# Tuning a nanobody against a sigma-70 region 2 protein

The target was an RNA polymerase sigma-70 region 2 domain-containing protein from a Verrucomicrobiota bacterium.

Target sequence: MHTEATAAQPDVSELDLVKRCQQGDTTAFDELVTRYRTRIFGMIYNMVHNEQDAWDLAQDSFVKAWKSINRFRGKSSFYTRIYRIVMNVTIDWLRKKQVKGAGTEFGYERDDRLAAQETG

Starting nanobody, numbered sequentially along the chain: QVQLVESGGGLVQAGGSLRLSCAASGNISLLYNVGWYRQTPGSQRELVATIRTFADGSAGNTNYVDSVKGRFTISGDNAKNTVYLQMSSLKPEDTAVYYCNLRMLNYSSGEFENYWGQGTQVTVSS

Folding the sequences together gives this model.
Amino acid sequence: MHTEATAAQPDVSELDLVKRCQQGDTTAFDELVTRYRTRIFGMIYNMVHNEQDAWDLAQDSFVKAWKSINRFRGKSSFYTRIYRIVMNVTIDWLRKKQVKGAGTEFGYERDDRLAAQETG
Amino acid sequence: QVQLVESGGGLVQAGGSLRLSCAASGNISLLYNVGWYRQTPGSQRELVATIRTFADGSAGNTNYVDSVKGRFTISGDNAKNTVYLQMSSLKPEDTAVYYCNLRMLNYSSGEFENYWGQGTQVTVSS
């Protein structure tokens, strides 16, 4: 209840970071990640109760935020956007887990195909 | 352009210890995972240990395959862009080529990319 509403309000430094991300400044995005990653992890952990899954979902959420950063118009805070992404990603993950097989296809299990291809 | 260089492999007697290093250079984003993998001839690479630095930028969440739990420790030094694998109580079955893997978001493409080192040989004699 209490944390999402208060964190939704943008401030000048956050809006500047988003604008810099839209101009291709990846250091600005790293700052957004640093600012929110612990809070995002905690939110997801309270939903999935598994540390590794929560880290994987947090990472996926930030990746999706980066991919869509150019669609951010500044009417709401970055936190409001990442919160919505987190909820969508986590609820979809929980739905897949109920249908079975979701945990075996995400994260490192998914990347074993890439590891087996070896380029080195 | 990201490059990984492993070091620290060698020949050691059973029960001994080795410390592997993986030094990364290039433009490295904060959205990454690092893993150590190992491979014997005729087999697929298998995951040994992973480390995530997502929480506070320090030593993050670590995972190990069951066969190395309690014997191997993965850690990082962000100031040196280096990840370590401390291997203790080594067994002959740990003999393999060990590879460092960096899975990192490429901001330009928006996709995760895998980077591999050339590998370092670990040989544990009985």

Every structure and binding outcome described here was computed rather than measured.

## CDR2 and its neighbouring loops

The first design combined R52->V and D56->R in the binder's CDR2, and the complex was predicted to be less tight than that of the starting nanobody. Binder R52 had rested against target W55 and formed a salt bridge with target D56, while the binder's own D56 had grazed target R37. The variant could not be placed reliably. Valine cannot make that salt bridge, and the new arginine may have been repelled by target R37, so either swap could have been responsible. The starting sequence remained the parent, meaning the best design so far, on which each new one was built.

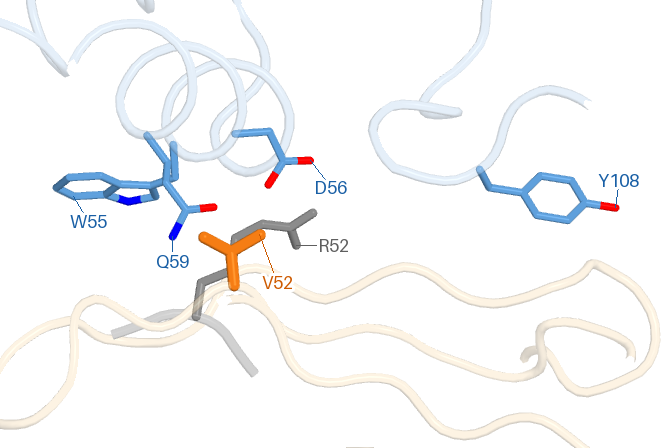
The R52->V swap, with the old side chain in gray, the new one in orange, and target W55, D56, Q59 and Y108 in blue. Throughout, dashed lines are the polar contacts of just the one model drawn; some don't hold up in repeat predictions, and the text doesn't count them.

Judged against the parent, N33->Q with L105->T diminished predicted binding. Binder N33 in CDR1 had hydrogen-bonded to target Q59, and L105 in CDR3 had lain against target V63. No dependable pose emerged. Glutamine's extra carbon may have misplaced the amide, or the smaller, more polar threonine may have covered the valine poorly.

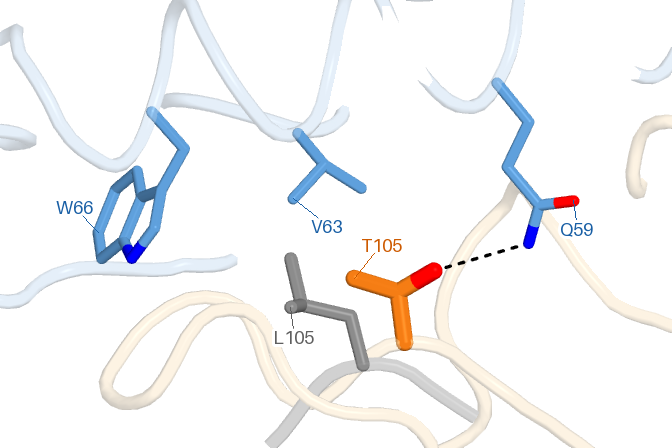
The L105->T swap beside target Q59, V63 and W66.

In the design carrying L30->Y and A55->E, the binder's modelled hold on the target was weaker. Binder L30 had touched target D30 and hydrogen-bonded to it through the backbone, while A55 had only brushed target R37. A glutamate near an arginine looks attractive on paper, but the variant's placement was uncertain, and the contacts did not explain the loss.

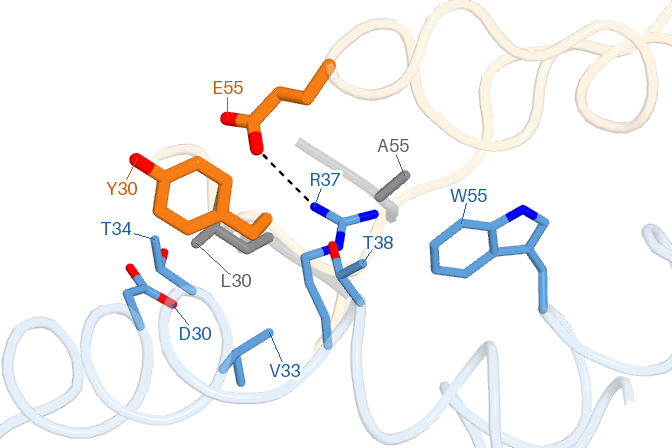
The L30->Y and A55->E swaps, with target residues including D30, V33 and R37.

## CDR1 and CDR3 around target Q59

The Y32->R design showed improved predicted binding and became the parent. This CDR1 position made only glancing contact with target Q59, both before and after. The binder shifted, however: its T62 backbone gained a hydrogen bond to target Q52, its N63 met target Y108, and its Y107 settled against target D30, while its F112 left target Q59. The benefit therefore seemed indirect.

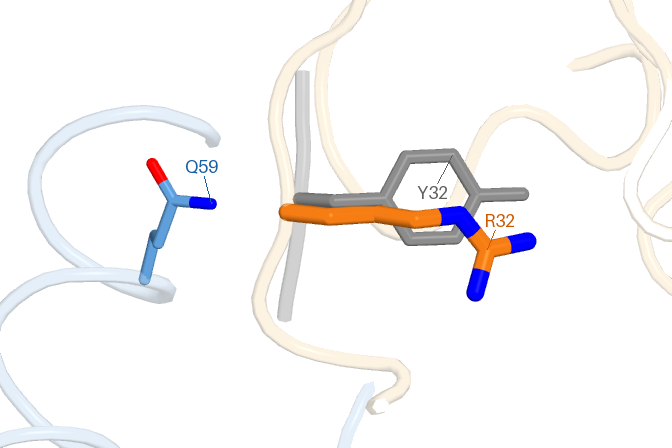
The Y32->R swap near target Q59.

With L31->Q and F54->W, computed binding weakened greatly, and no credible pose remained. Binder L31 had sat among target F29, V33 and F62, and binder F54 had nestled against target V33, R37, W55, A58, Q59 and F62. A polar amide probably suited this largely hydrophobic patch poorly, and tryptophan may have been too bulky. Their effects could not be separated.

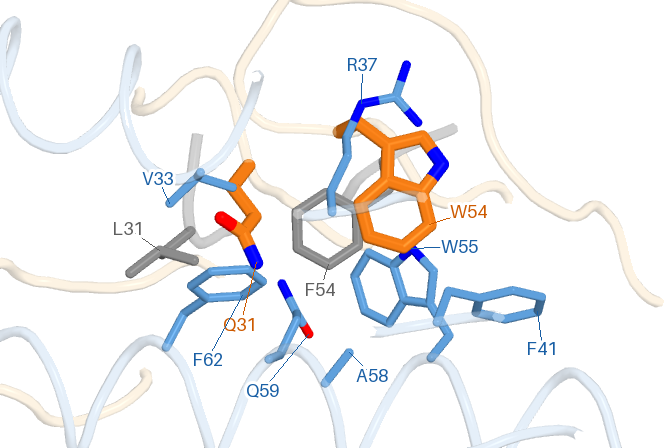
The F54->W and L31->Q swaps, with target residues including V33, R37, W55 and F62.

The complex with the F112->Y design was predicted to be tighter than the parent's, and the swap was kept. Tyrosine preserved phenylalanine's contact with target V63 and added a hydrogen bond to target Q59. The backbone of binder A59 also gained a hydrogen bond to target W55. Adding a hydroxyl plausibly helped by reaching a polar partner without giving up the existing packing.

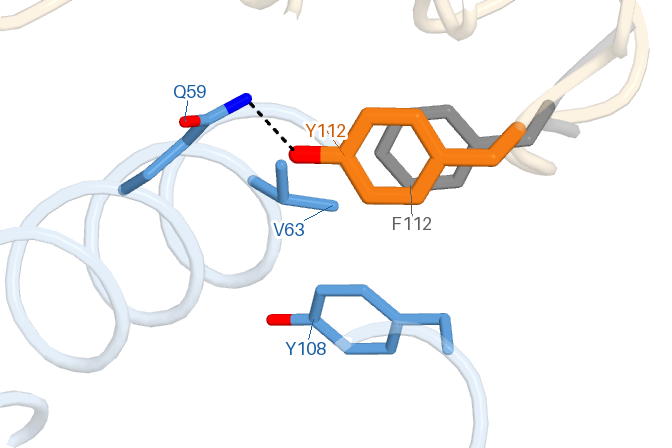
The F112->Y swap with target Q59, V63 and Y108.

Relative to that parent, S29->W with Y112->N conferred a large improvement in predicted binding, and both were carried forward. Binder S29 had scarcely reached target D30, whereas W29 hydrogen-bonded to it and lay against target F62 and V63. Tryptophan suits such mixed surfaces because it offers both a broad ring and an NH donor. Binder N112 still touched target V63 but bonded to target D60 instead of Q59.

The pose moved as well. Binder L31 left target F29 and engaged Q59, binder N33 bonded to target D56, and binder F54 lost its backbone bond to target R37. Neither swap could be credited alone.

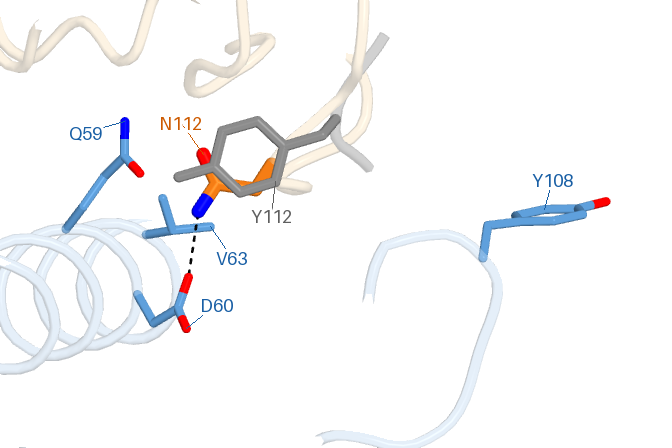
The Y112->N swap with target Q59, D60, V63 and Y108.

## Around target W55 and R113

In the design with R52->Y and S58->Y, the binder's predicted hold was stronger, and this became the parent. Binder Y52 gave up arginine's salt bridge but hydrogen-bonded to the side chain and backbone of target D56, lying along target W55, D56 and Q59. Binder S58 had hydrogen-bonded to target R37; Y58 instead leaned on target R37 and W55 and bonded to T38. Both tyrosines thus combined packing with polar contact, which may explain the gain. The pose also shifted, letting binder N33 trade target D56 for R113, and framework Y37 bond to target D111 and R113.

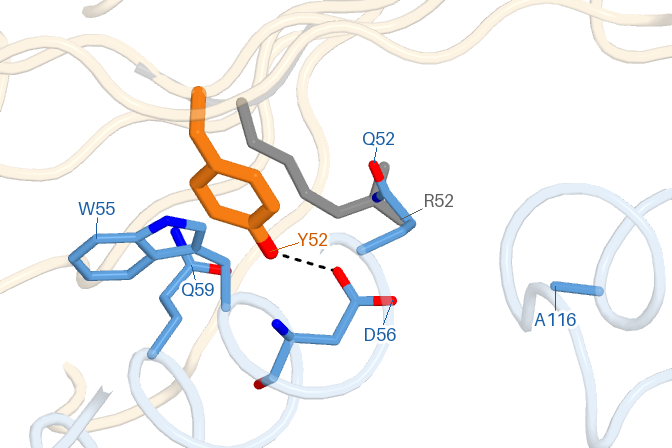
The R52->Y swap, with target residues including Q52, W55, D56 and Q59.

The N114->Q design showed essentially unchanged binding in the prediction, so the parent stayed. Binder N114 had rested on target R113, whereas Q114 merely skimmed target A116. Binder N33 and Y37 lost their hydrogen bonds to that stretch of the target, while binder R103 gained a salt bridge to target D56 and a hydrogen bond to target Q59. Gains and losses apparently cancelled.

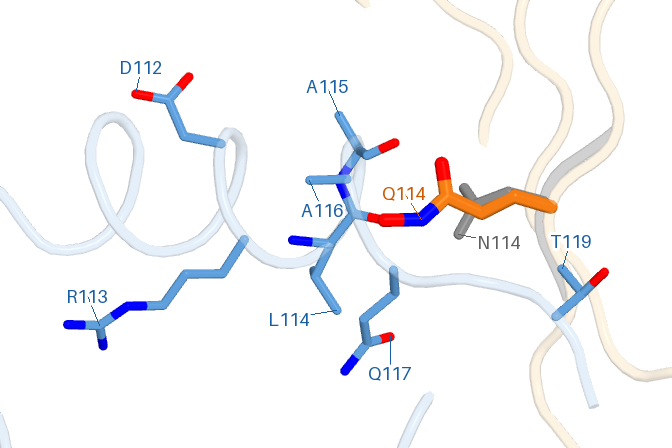
The N114->Q swap, with target residues including D112, R113 and A116.

With Y52->T, modelled binding weakened sharply. The parent's tyrosine had spanned target W55, D56 and Q59, and without it the binder had no trustworthy placement. Threonine also carries a hydroxyl, but was probably too short to reproduce either the bonds to target D56 or the ring's packing.

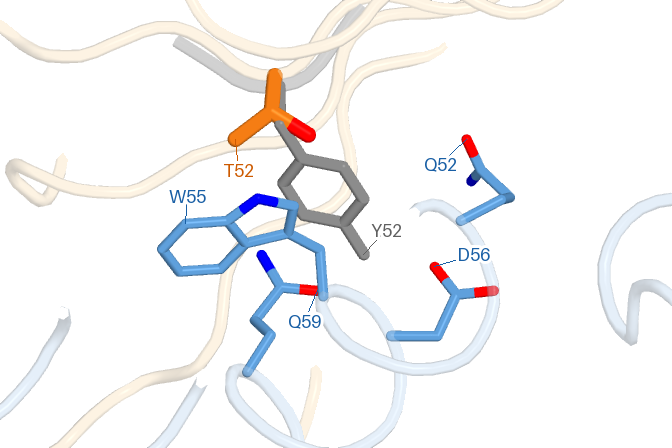
The Y52->T variant laid onto the parent's pose, with target Q52, W55, D56 and Q59.

The F54->V design was predicted to form a much looser complex than the parent. Binder F54 had pressed against target R37 and W55, and the variant yielded no reliable structure. Hydrophobic character alone seemed insufficient, perhaps because a small branched side chain lacks the reach and flat face of a ring.

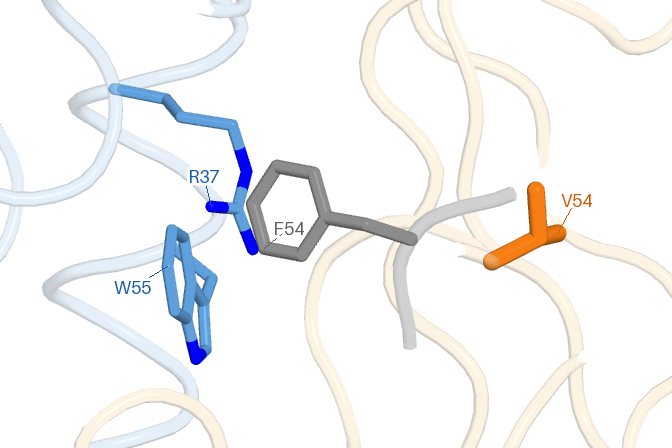
The F54->V swap beside target R37 and W55.

## The patches at target W66 and R37

Judged against the parent, Y107->R greatly diminished computed binding. Binder Y107 in CDR3 had fitted against target T26, F29 and W66. It had hydrogen-bonded to target D30 and the T26 backbone, and through its own backbone to W66. Arginine might in principle have paired with the aspartate, but no convincing pose was found, suggesting that a flexible, charged chain suited this aromatic site poorly.

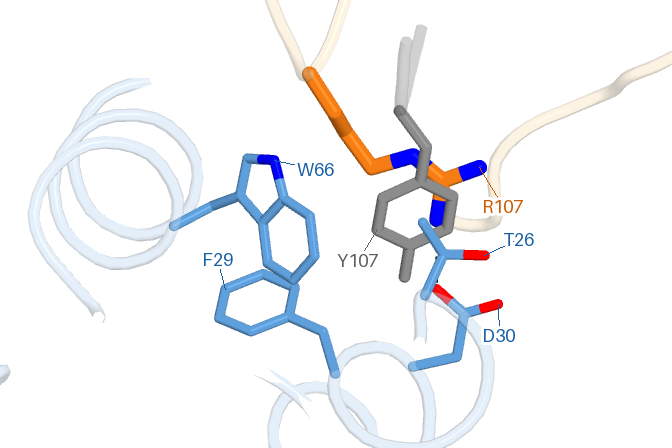
The Y107->R swap with target T26, F29, D30 and W66.

In the design combining L30->R and Y107->F, the predicted hold was far weaker. Binder R30 kept leucine's contact with target D30 but lost target V33. Binder F107 still touched target T26 and W66, but lost F29 and the tyrosine's hydrogen bonds. Elsewhere, binder Y58 lost its bond to target T38. The missing hydroxyl was a plausible cause, although L30->R may have contributed.

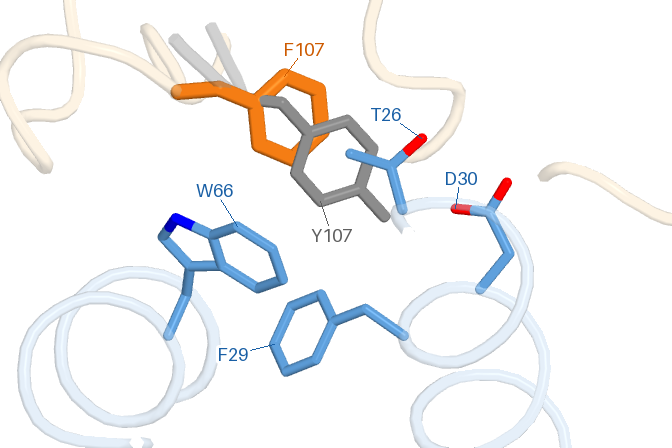
The Y107->F swap with target T26, F29, D30 and W66.

The design with D56->W and Y58->M showed greatly reduced binding in the model. Binder D56 had by now formed a salt bridge with target R37, whereas tryptophan found no lasting partner. Binder M58 touched target R37, T38 and W55 but lacked tyrosine's hydrogen bond. The pose shifted, and despite some new contacts, binder W29 lost its links to target D30 and V63. Removing polar anchors in CDR2 may thus have unsettled CDR1 too.

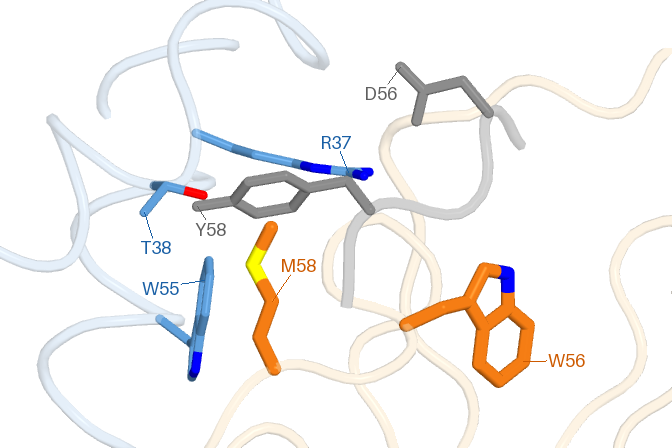
The Y58->M and D56->W swaps near target R37, T38 and W55, with the parent laid onto the new pose.

With Y107->L, predicted binding fell steeply, and the binder could not be positioned with confidence. Leucine is hydrophobic, but has neither a ring to set against target F29 and W66 nor a hydroxyl to offer target D30. Together with the other swaps here, this suggested that the site used both features of tyrosine.

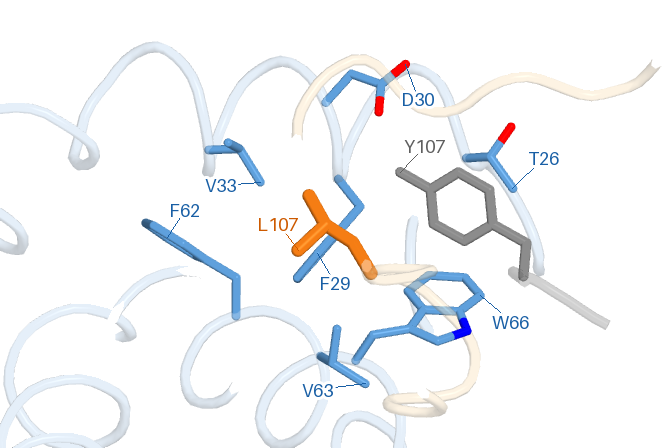
The Y107->L variant laid onto the parent's pose, with target residues including T26, F29, D30 and W66.

## The target helix from Q52 to Q59

The design carrying R32->L and T50->Q was predicted to bind much less tightly than the parent. Binder L32 made fuller contact with target Q59 than arginine had. Binder Q50, however, lost threonine's hydrogen bond to target Q52 and only grazed target Q52 and D56. The binder shifted, its W29 losing the bond to target D30 and its L30 leaving target V33. Either swap could have caused the movement, and closer local packing evidently did not compensate.

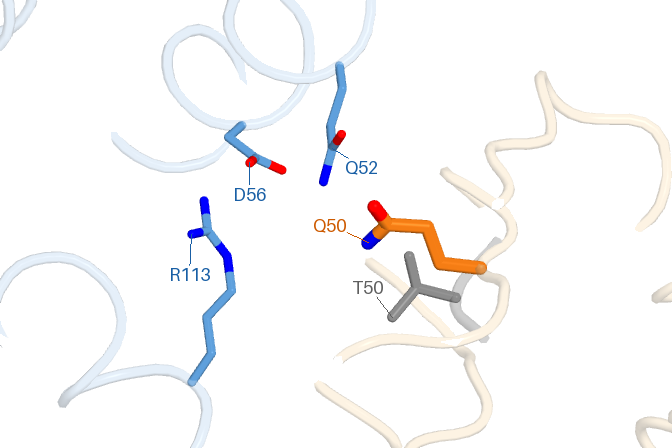
The T50->Q swap with target Q52, D56 and R113.

Compared with the parent, Y52->E conferred far poorer predicted binding, with no dependable pose. The swap removed the ring that had lain on target W55 and probably put a negative charge beside target D56, where tyrosine had made hydrogen bonds. Repulsion may have mattered, but neutral threonine had also fared badly, so loss of the tyrosine's contacts was the simpler shared explanation.

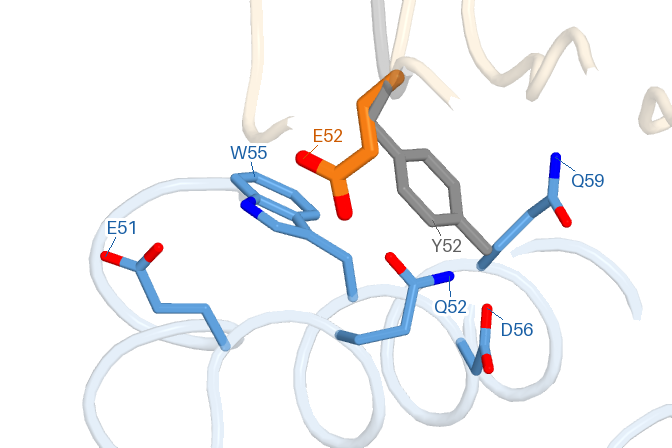
The Y52->E variant laid onto the parent's pose, with target E51, Q52, W55, D56 and Q59.

## The whole interface

The best design overall was the one produced by R52->Y and S58->Y. It also carried S29->W, Y32->R and, by way of tyrosine, F112->N. Its interface was confidently modelled, and its predicted binding was far better than the starting nanobody's.

Final sequence: QVQLVESGGGLVQAGGSLRLSCAASGNIWLLRNVGWYRQTPGSQRELVATIYTFADGYAGNTNYVDSVKGRFTISGDNAKNTVYLQMSSLKPEDTAVYYCNLRMLNYSSGENENYWGQGTQVTVSS

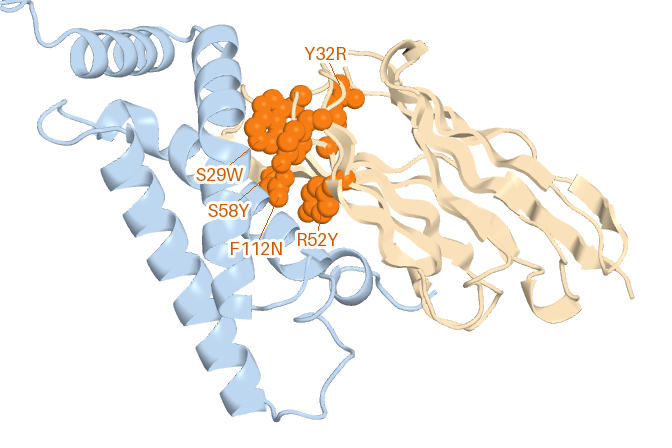
The whole final complex, with the target in pale blue, the binder in pale orange, and side chains that differ from the start as orange spheres.

The predictions favored aromatic side chains on the binder, especially those able to pack and hydrogen-bond at once. Single swaps gave the clearest support for Y52 against target W55, D56 and Q59, for F54 against target R37 and W55, and for Y107 against target T26, F29, D30 and W66. Paired swaps gave less direct support for W29 near target D30, F62 and V63, and for Y58 and an acidic residue 56 near target R37. The models also preferred a hydrogen-bonding side chain at binder position 112 and, for unclear reasons, arginine at 32.

They disfavored small or acidic residues at binder position 52, valine at 54, and arginine or leucine at 107. Designs that disturbed binder L30, L31, N33, T50 or L105 also lost predicted binding, although always alongside another swap. Where a tyrosine supplied both a ring and a hydrogen bond, the predictions favored keeping both.